# Nanobody design review: the TNase-like domain of Drosophila Staphylococcal nuclease domain-containing protein 1

Target sequence: NPVKAIIEHVRDGSTVRAFLLPDFHYITLMISGIRCPGVKLDADGKPDLSVKVPFADEARYYVETRLLQRDVEIRLESVNNSNFIGTILYPKGNIAESLLREGLAKCVDWSMAVMKTGTDKLRAAERFAKEKRLRQWQD

Starting nanobody: QVQLQESGGGLVQAGGSLRLSCTTSGFTGLLEVVSWFRQAPGEEREFVGAIIWSLGLTDYADSVKGRFTISRDNAKNTFYLQMNSLKTEDTAVYYCAKGNRYRGNYTEENYDYWGQGTQVTVSS

This is the structural model for those sequences.
């Protein structure tokens, strides 16, 4: 069953930190089924803003403006090395599907394998972005 | 009040299998975690694997991934460690432990209740 949550911090388009309600468990969540371009880290583990990764900032901003400090539902699907993997549901549906349709994410087979449902919609959304040559698919 | 009881330890040949059981009291929280730890003579106790009870999600130490499997039986408040392809390095006292709240890691300080342990000995 999905768990109510509040997104506290967006690390990149496919990784967030959230409070699970009602007990406010603070977790790191990797969004199931996808990977967005990420921010490169320096030797100290801090964001290296001198390295531009195409669409990384846009993907992060996309998630921030839609999810940050909002009530969402999370379907927790796996845990690996202390990090949760799960689906975030917001008013327009699965944020992963939204990111894929915009060309801001790509499907990742191992991550889709932990999902019980919804993989067909993710692949369809990715295909849509490919056909429209959006962002990461612009060639 | 909360009591953890391990069973199933014993002597087994390398390459063999063994199944440990841990019975505990009921669960009320979303992220209650139960785990297996092990301790070889002269070594510090080390994490083996965990299950977040209400969710049924499992996680494992790298040294046992693919060989060990944790499962649960909610009706019996029992969880299991199935150990396959055992190696002499797996020889240890195995402990089950319960934490009231998953805290993002599996350090011993996160666990409030511990069993007394069961010996597993893997012979060559």
């Amino acid at each position: 069953n999905p768990v109510k949550a509040i997104i506290e911090h967006v690390r990149d388009g496919s990784t967030v930190r959230a409070f699970l309600l009602p007990d406010f468990h603070y977790i790191t969540l990797m969004i199931s089924g996808i990977r967005c371009p990420g921010v490169k880290l320096d030797a100290d583990g801090k964001p290296d803003l001198s390295v531009k990764v195409p669409f990384a900032d846009e993907a992060r901003y996309y998630v921030e403006t839609r999810l940050l400090q909002r009530d969402v539902e999370i379907r927790l699907e796996s845990v690996n090395n202390s990090n949760f993997i799960g689906t975030i549901l917001y008013p327009k549906g699965n944020i992963a599907e939204s990111l894929l349709r915009e060309g801001l994410a790509k499907c990742v087979d191992w991550s889709m394998a932990v999902m019980k449902t919804g993989t067909d919609k993710l692949r369809a959304a990715e295909r849509f972005a490919k056909e429209k040559r959006l962002r990461q698919w612009q060639d | 009040q909360v009591q953890l009881q391990e069973s199933g330890g014993g002597l087994v040949q390398a390459g063999g299998s063994l199944r440990l059981s841990c019975t505990t009291s009921g669960f009320t929280g979303l992220l209650e975690v139960v785990s297996w730890f092990r301790q070889a003579p002269g070594e510090e106790r080390e994490f083996v694997g965990a299950i977040i009870w209400s969710l049924g999600l499992t996680d494992y130490a790298d040294s046992v991934k693919g060989r060990f499997t944790i499962s649960r039986d909610n009706a019996k408040n029992t969880f299991y460690l199935q150990m396959n392809s055992l190696k002499t390095e797996d020889t240890a006292v195995y402990y089950c432990a319960k934490g009231n709240r998953y805290r993002g890691n599996y350090t011993e300080e996160n666990y409030d209740y511990w069993g007394q342990g069961t010996q597993v000995t893997v012979s060559s």

All structures and effects described here were computed, and none was measured in an experiment.

## CDR2 and the target's Leu76–Phe84 segment

Round 1 made Leu57→Ala in CDR2 (numbered sequentially along the chain), which ranked worse than the starting sequence. Leu57 had rested against target Leu76, Glu77, Ser78 and Phe84, whereas the alanine variant could not be placed with confidence. A methyl group was probably too small to cover this patch.

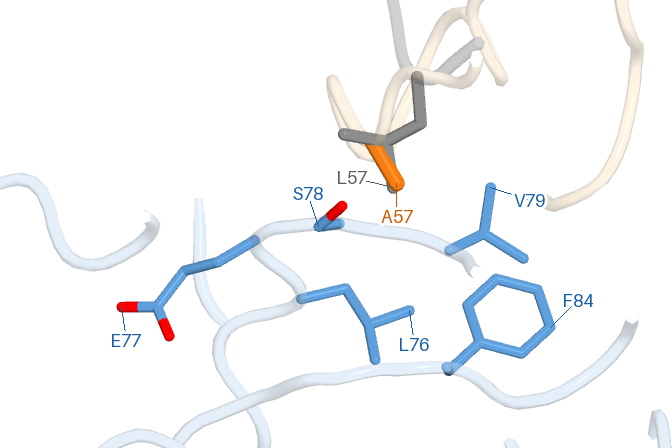
Leu57→Ala, with the old side chain gray, the new one orange, and target residues including Leu76 and Phe84 blue. Throughout, dashed lines are the polar contacts of just the one model drawn; the discussion ignores those that don't recur across predictions.

In round 2, Asp59→Pro + Arg101→Asn + Asn105→Arg was predicted to weaken binding. Asp59 had hydrogen-bonded to the target backbone at Asn81 and Ser82, and CDR3's Arg101 to that at Asp23. Proline cannot make such side-chain bonds and asparagine has less reach than arginine, but no reliable complex emerged and the causes could not be separated.

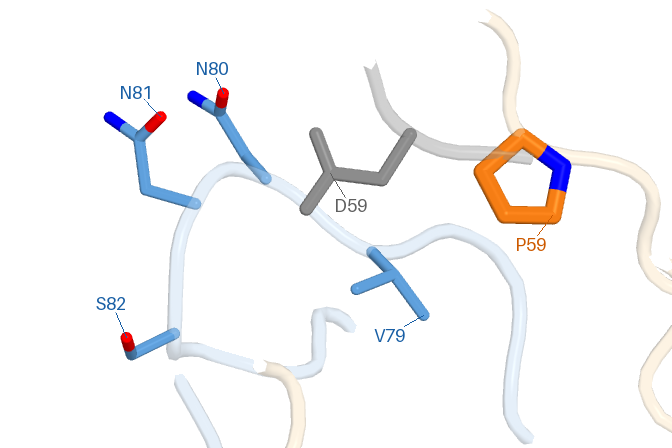
Asp59→Pro beside target Val79, Asn80, Asn81 and Ser82.

## CDR3 position 102 and the surrounding loops

Round 3, Tyr102→Trp, ranked slightly better and became the parent sequence. Tyrosine had touched target Phe84 and hydrogen-bonded to the Ser82 backbone. Tryptophan gave up that bond but lay against Val79, Ser82 and Phe84, so its broader ring may have just outweighed the loss.

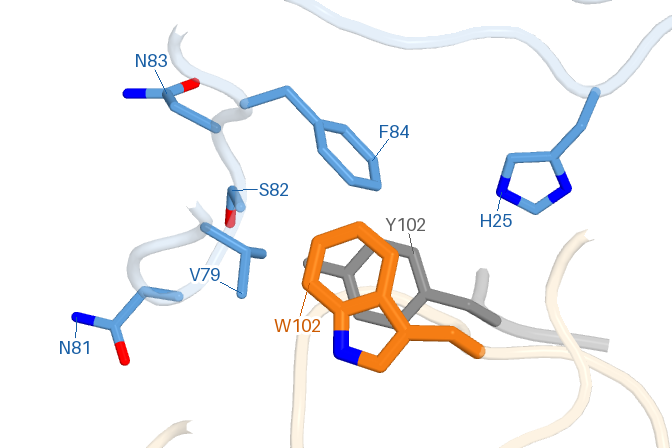
Tyr102→Trp with target His25, Val79, Ser82 and Phe84.

Val34→Leu, in round 4, left the ranking about level and was not kept. Neither side chain at this CDR1 position made lasting contact with the target. Elsewhere, binder Asp59 and Arg101 gained bonds to the target backbone while Trp102 left target Val79, changes that may have cancelled out.

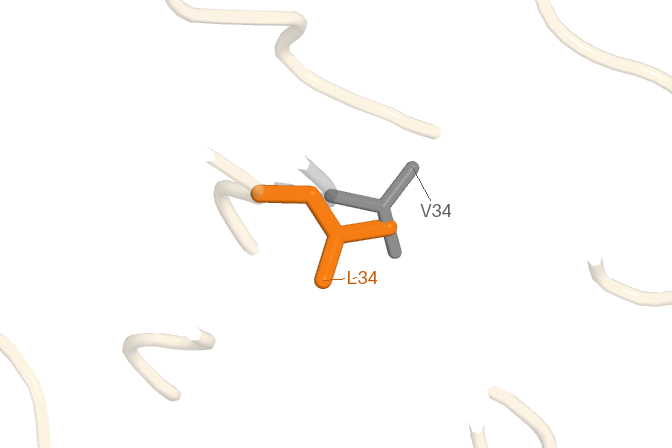
Val34→Leu, with no target residue near enough to draw.

Round 5 tried Thr58→Phe in CDR2, which scored much like the parent sequence and was set aside. Both residues only grazed target Val79, so the ring found little to cover. Binder Asp59 gained hydrogen bonds, but Leu30, Ile52 and Leu55 lost hydrophobic contacts.

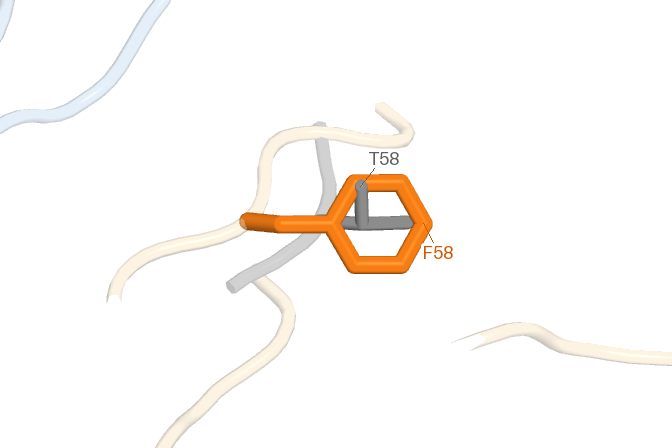
Thr58→Phe, shown without target residues.

With Leu30→Asn + Asp59→Leu + Trp102→Leu, the round 6 design was far less likely to bind, by the model. CDR1's Leu30 had covered target Val3 and Leu20, and Trp102 had reached Val79, Ser82 and Phe84, while Asp59 was only loosely engaged in this parent. The variant had no dependable placement, plausibly because two loops gave up nonpolar surface at once.

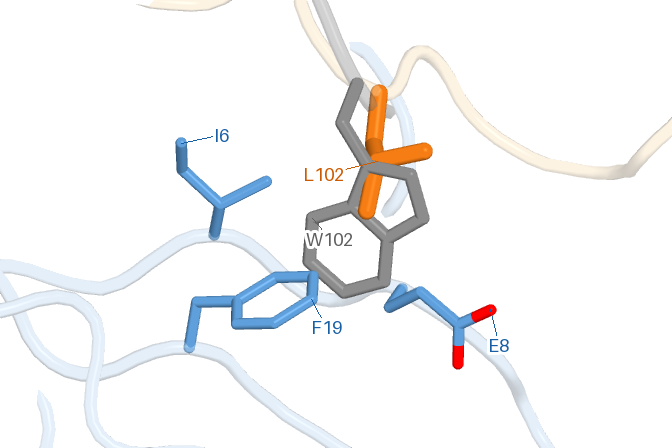
Trp102→Leu near target Ile6, Glu8 and Phe19, with the old binder overlaid on the new pose.

Round 7's Trp102→His was inferior by the score. Histidine left the tryptophan's patch for target Tyr26 and Ile27, bonding to their backbone, and binder Arg101 lost its hold on target His25. The smaller, more polar ring apparently could not replace the indole, despite added contacts from binder Leu31 and Asp59.

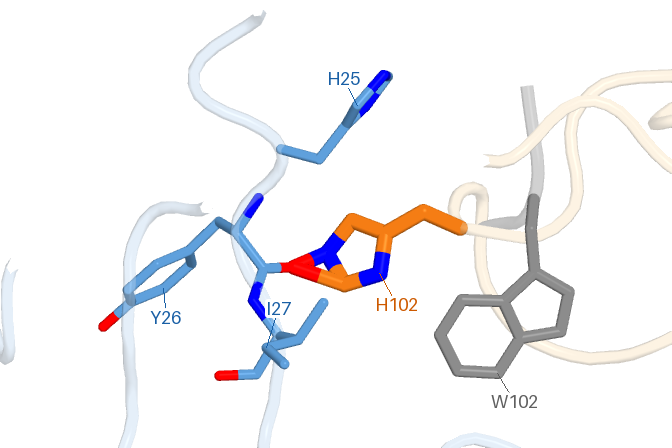
Trp102→His by target His25, Tyr26 and Ile27, with the old binder overlaid on the new pose.

## CDR1 near target Asp23, and the CDR2 and CDR3 flanks

Leu31→Asn, in round 8, was predicted to strengthen binding and entered the parent sequence. Leucine had leaned on target His25, whereas asparagine's amide hydrogen-bonded to Asp23. The nanobody shifted, letting its Asp59 bond to the backbone of target Asn81 and Ser82, while its Leu30, Leu57 and Arg101 gave up some contacts. The benefit may therefore have come from the repositioning as much as from the amide.

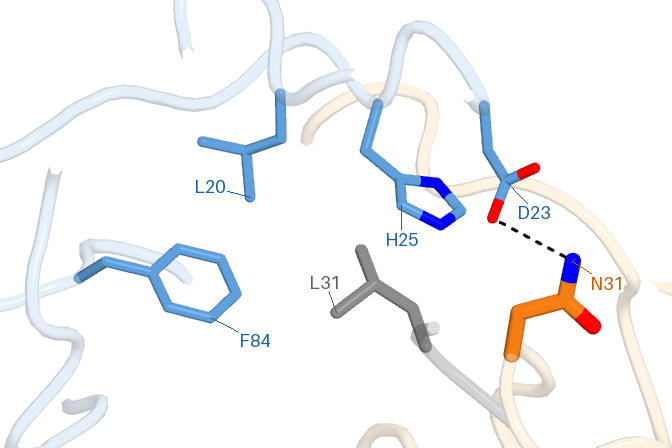
Leu31→Asn among target Leu20, Asp23, His25 and Phe84.

Round 9 paired Asn31→Gln + Asp59→Trp and ranked far worse. The model found no convincing complex once the partners of target Asp23 and the Asn81–Ser82 loop were both replaced. Glutamine may have been too long, or tryptophan too bulky for a site suited to a small hydrogen-bond acceptor.

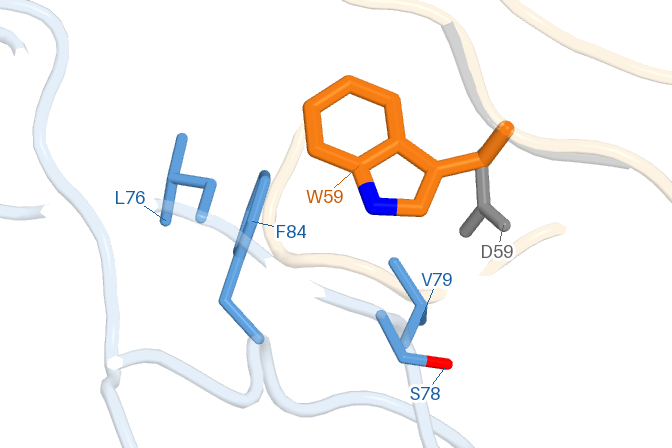
Asp59→Trp near target Leu76, Ser78, Val79 and Phe84, with the old binder superimposed on the new pose.

In round 10, Thr107→Ala in CDR3 probably ranked worse. Thr107 had no consistent target contact, yet the variant's placement was uncertain. The contacts did not explain this result.

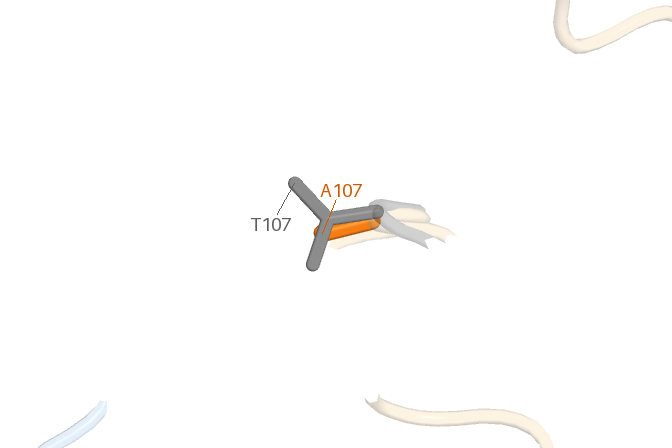
Thr107→Ala, with the old binder superimposed on the new pose and no target residue in range.

Asp59→Asn + Asn100→Thr + Gly104→Ser, in round 11, was predicted to weaken binding greatly. Binder Asn100 and Gly104 had merely brushed target His25 and Ser82, respectively, while Asp59 held the Asn81–Ser82 backbone. No trustworthy complex resulted. An amide accepts hydrogen bonds less strongly than a carboxylate, and replacing glycine can strain a loop, so either could have contributed.

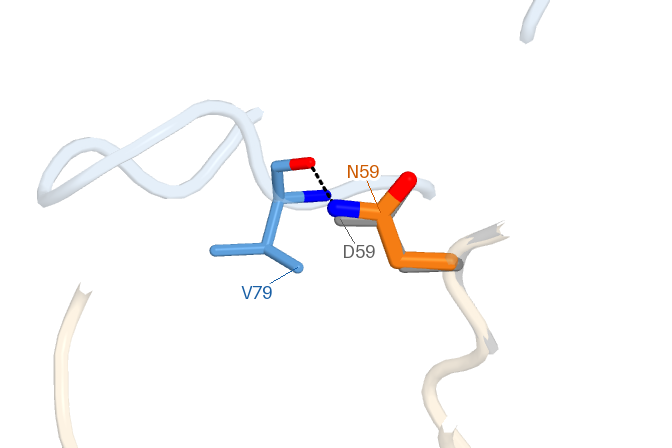
Asp59→Asn beside target Val79, with the old binder laid over the new pose.

Round 12 combined Asn31→Leu + Asn105→Lys and was inferior by the score. Leu31 exchanged the bond to target Asp23 for contact with Leu20, His25 and Phe84, and binder Leu30 gained contacts too. In CDR2, however, Ile52 lost target Phe84 and Asp59 lost Val79 and Asn80. Lys105 hardly reached target Ser82, like the asparagine before it, so the cost may have lain in its charge or in the loosened CDR2.

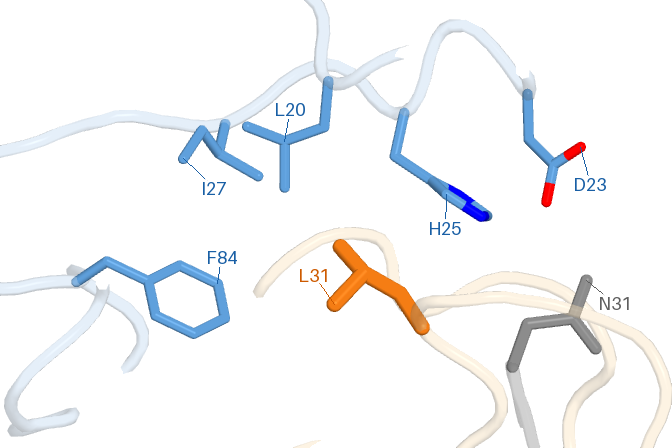
Asn31→Leu with target Leu20, Asp23, His25, Ile27 and Phe84.

## The rings facing target His25 and Phe84

Trp53→Ser + Trp102→Ser made the round 13 design far less likely to bind, by the model. Both tryptophans had pressed against target His25 and Phe84, and CDR2's Trp53 had also hydrogen-bonded to His25. The serine variant found no clear position, consistent with the removal of so much aromatic surface.

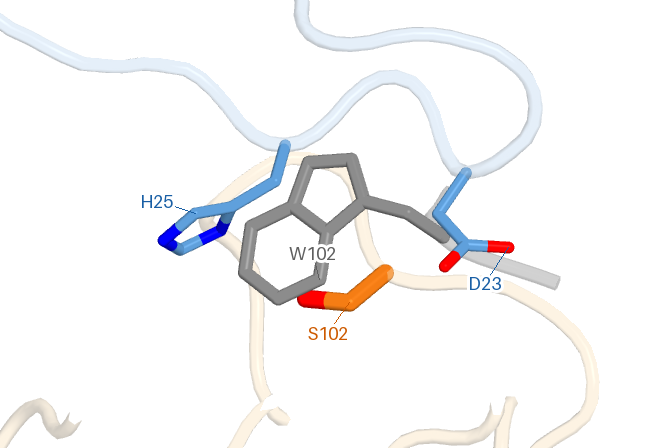
Trp102→Ser near target Asp23 and His25, with the old binder laid over the new pose.

Round 14, the reversion Trp102→Tyr, ranked far worse. Tryptophan had spanned target His25, Ser82 and Phe84, and with tyrosine the complex became uncertain. The two residues had differed only slightly in round 3, which suggested that the arrangement adopted with Asn31 depended more on the larger ring.

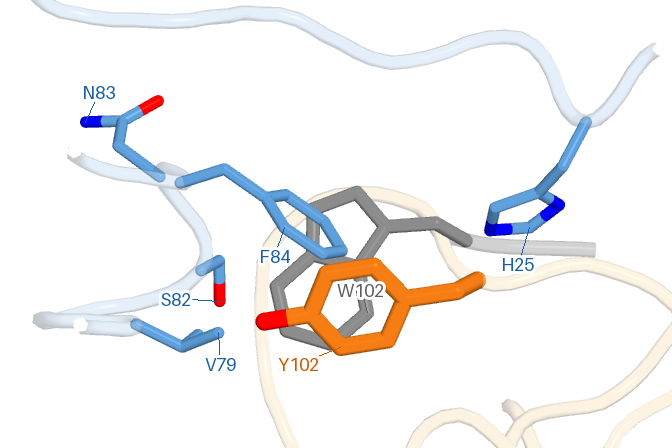
Trp102→Tyr by target His25, Ser82 and Phe84, with the old binder overlaid on the new pose.

## The interface rim and CDR1

In round 15, Thr58→Val was far inferior by the score. Thr58 had only skimmed target Val79, so its contacts did not account for the loss of a reliable complex. Valine lacks threonine's hydroxyl, but so did the phenylalanine tolerated in an earlier parent sequence.

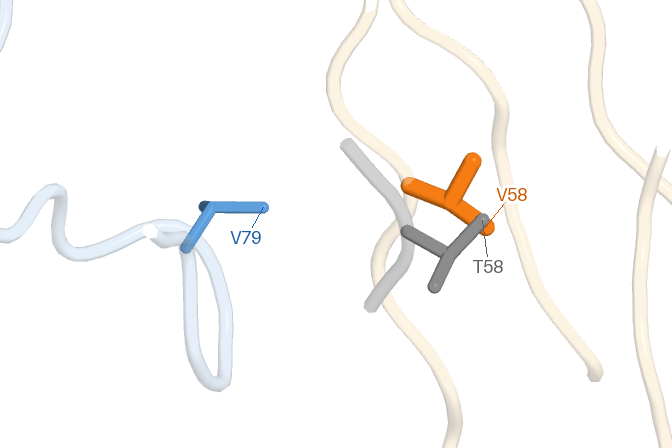
Thr58→Val next to target Val79.

Round 16's Val34→Leu + Asn100→Asp ranked worse. Position 34 stayed out of contact, Asp100 lost asparagine's faint touch on target His25, and binder Leu55 left target Leu76. Since Val34→Leu had earlier been neutral, the new charge in CDR3 was the likelier cause, though it was not tested alone.

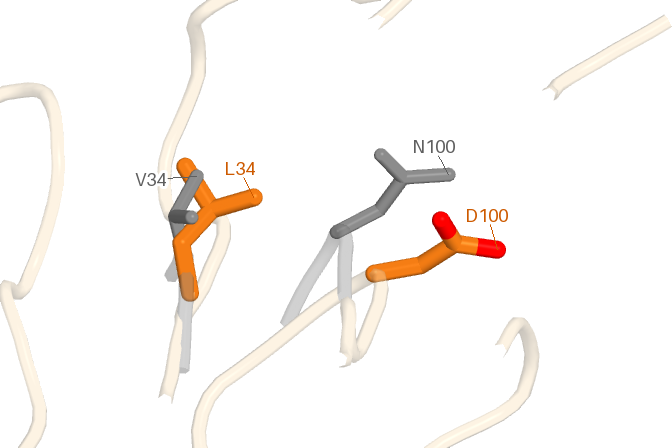
Val34→Leu + Asn100→Asp, with no target residue close enough to show.

Gly29→Asn + Asn31→Leu + Gly99→Ala, in round 17, was predicted to strengthen binding greatly and became the parent sequence. Leu31 traded target Asp23 for the largely nonpolar surface of Leu20, His25 and Phe84. Binder Leu30, Leu57 and Arg101 gained contacts with target Val3, Leu76 and the Asp23 backbone, respectively, although Trp102 left His25. Asn29 scarcely met the target and Ala99 made no lasting contact. Leu31 had also appeared in the unfavorable round 12, so its context seemed to matter: replacing two flexible glycines may have steadied CDR1 and CDR3.

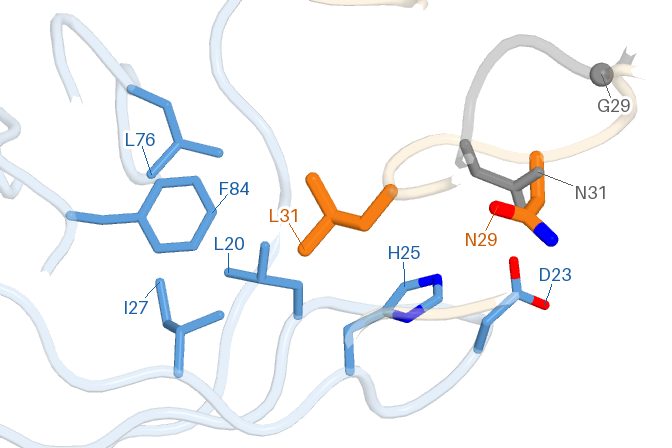
Gly29→Asn + Asn31→Leu near target Leu20, Asp23, His25 and Phe84, with the old binder superimposed on the new pose.

Round 18, Val34→Leu + Asn105→Asp, was superior by the score and was kept. Leu34 remained off the interface and Asp105, like asparagine, only grazed target Ser82, so the contacts offered no explanation. A preference for negative charge at 105 would fit the poorer arginine and lysine variants, but each was tested alongside other substitutions.

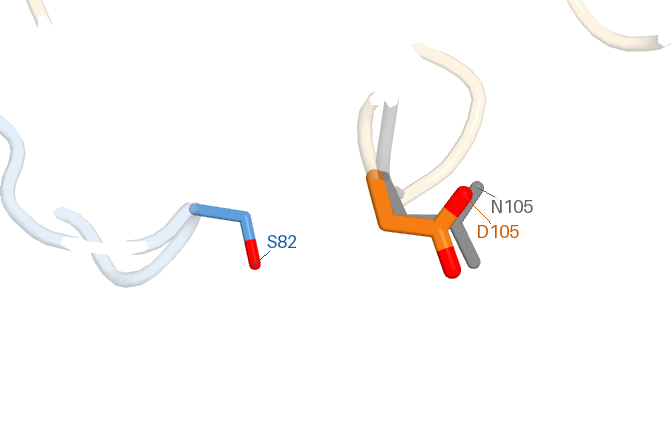
Asn105→Asp beside target Ser82.

## The whole interface

The round 18 design was the best overall, ranking far better than the start, with a confidently modelled interface. It carried Gly29→Asn + Val34→Leu + Gly99→Ala + Tyr102→Trp + Asn105→Asp.

Final nanobody: QVQLQESGGGLVQAGGSLRLSCTTSGFTNLLEVLSWFRQAPGEEREFVGAIIWSLGLTDYADSVKGRFTISRDNAKNTFYLQMNSLKTEDTAVYYCAKANRWRGDYTEENYDYWGQGTQVTVSS

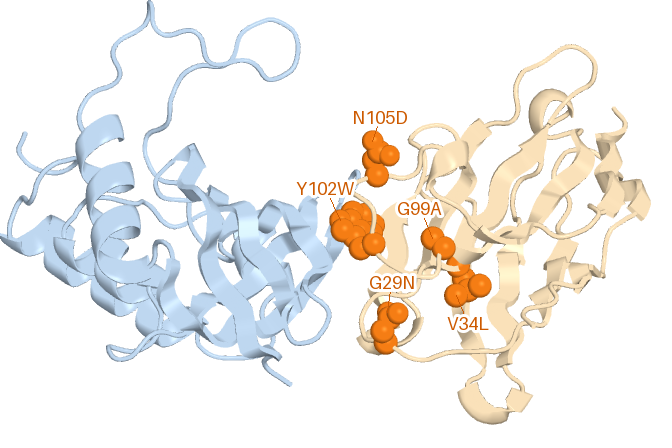
The final complex, with the target pale blue, the binder pale orange and the side chains changed from the start as orange spheres.

The predictions favored hydrophobic cover around target Phe84 from all three loops. In CDR1, Leu30 met target Val3 and Leu31 met Leu20, His25 and Phe84, although asparagine had ranked better at 31 while Gly29 and Gly99 were present. In CDR2, Ile52 covered target Phe84, and Leu55 and Leu57 covered Leu76. In CDR3, position 102 did best with tryptophan, which ended against target Ile27, Ser82 and Phe84 and bonded to the Tyr26 backbone.

Around that core, the model favored polar side chains able to bond to exposed target backbone: the short carboxylate of Asp59 at Asn81 and Ser82, and the long Arg101 at Asp23 and Phe24. Every design that replaced Asp59 ranked worse, though always with other substitutions present. The predictions also argued against smaller side chains at binder positions 57 and 102, against valine at 58 and, more tentatively, against positive charge at 105.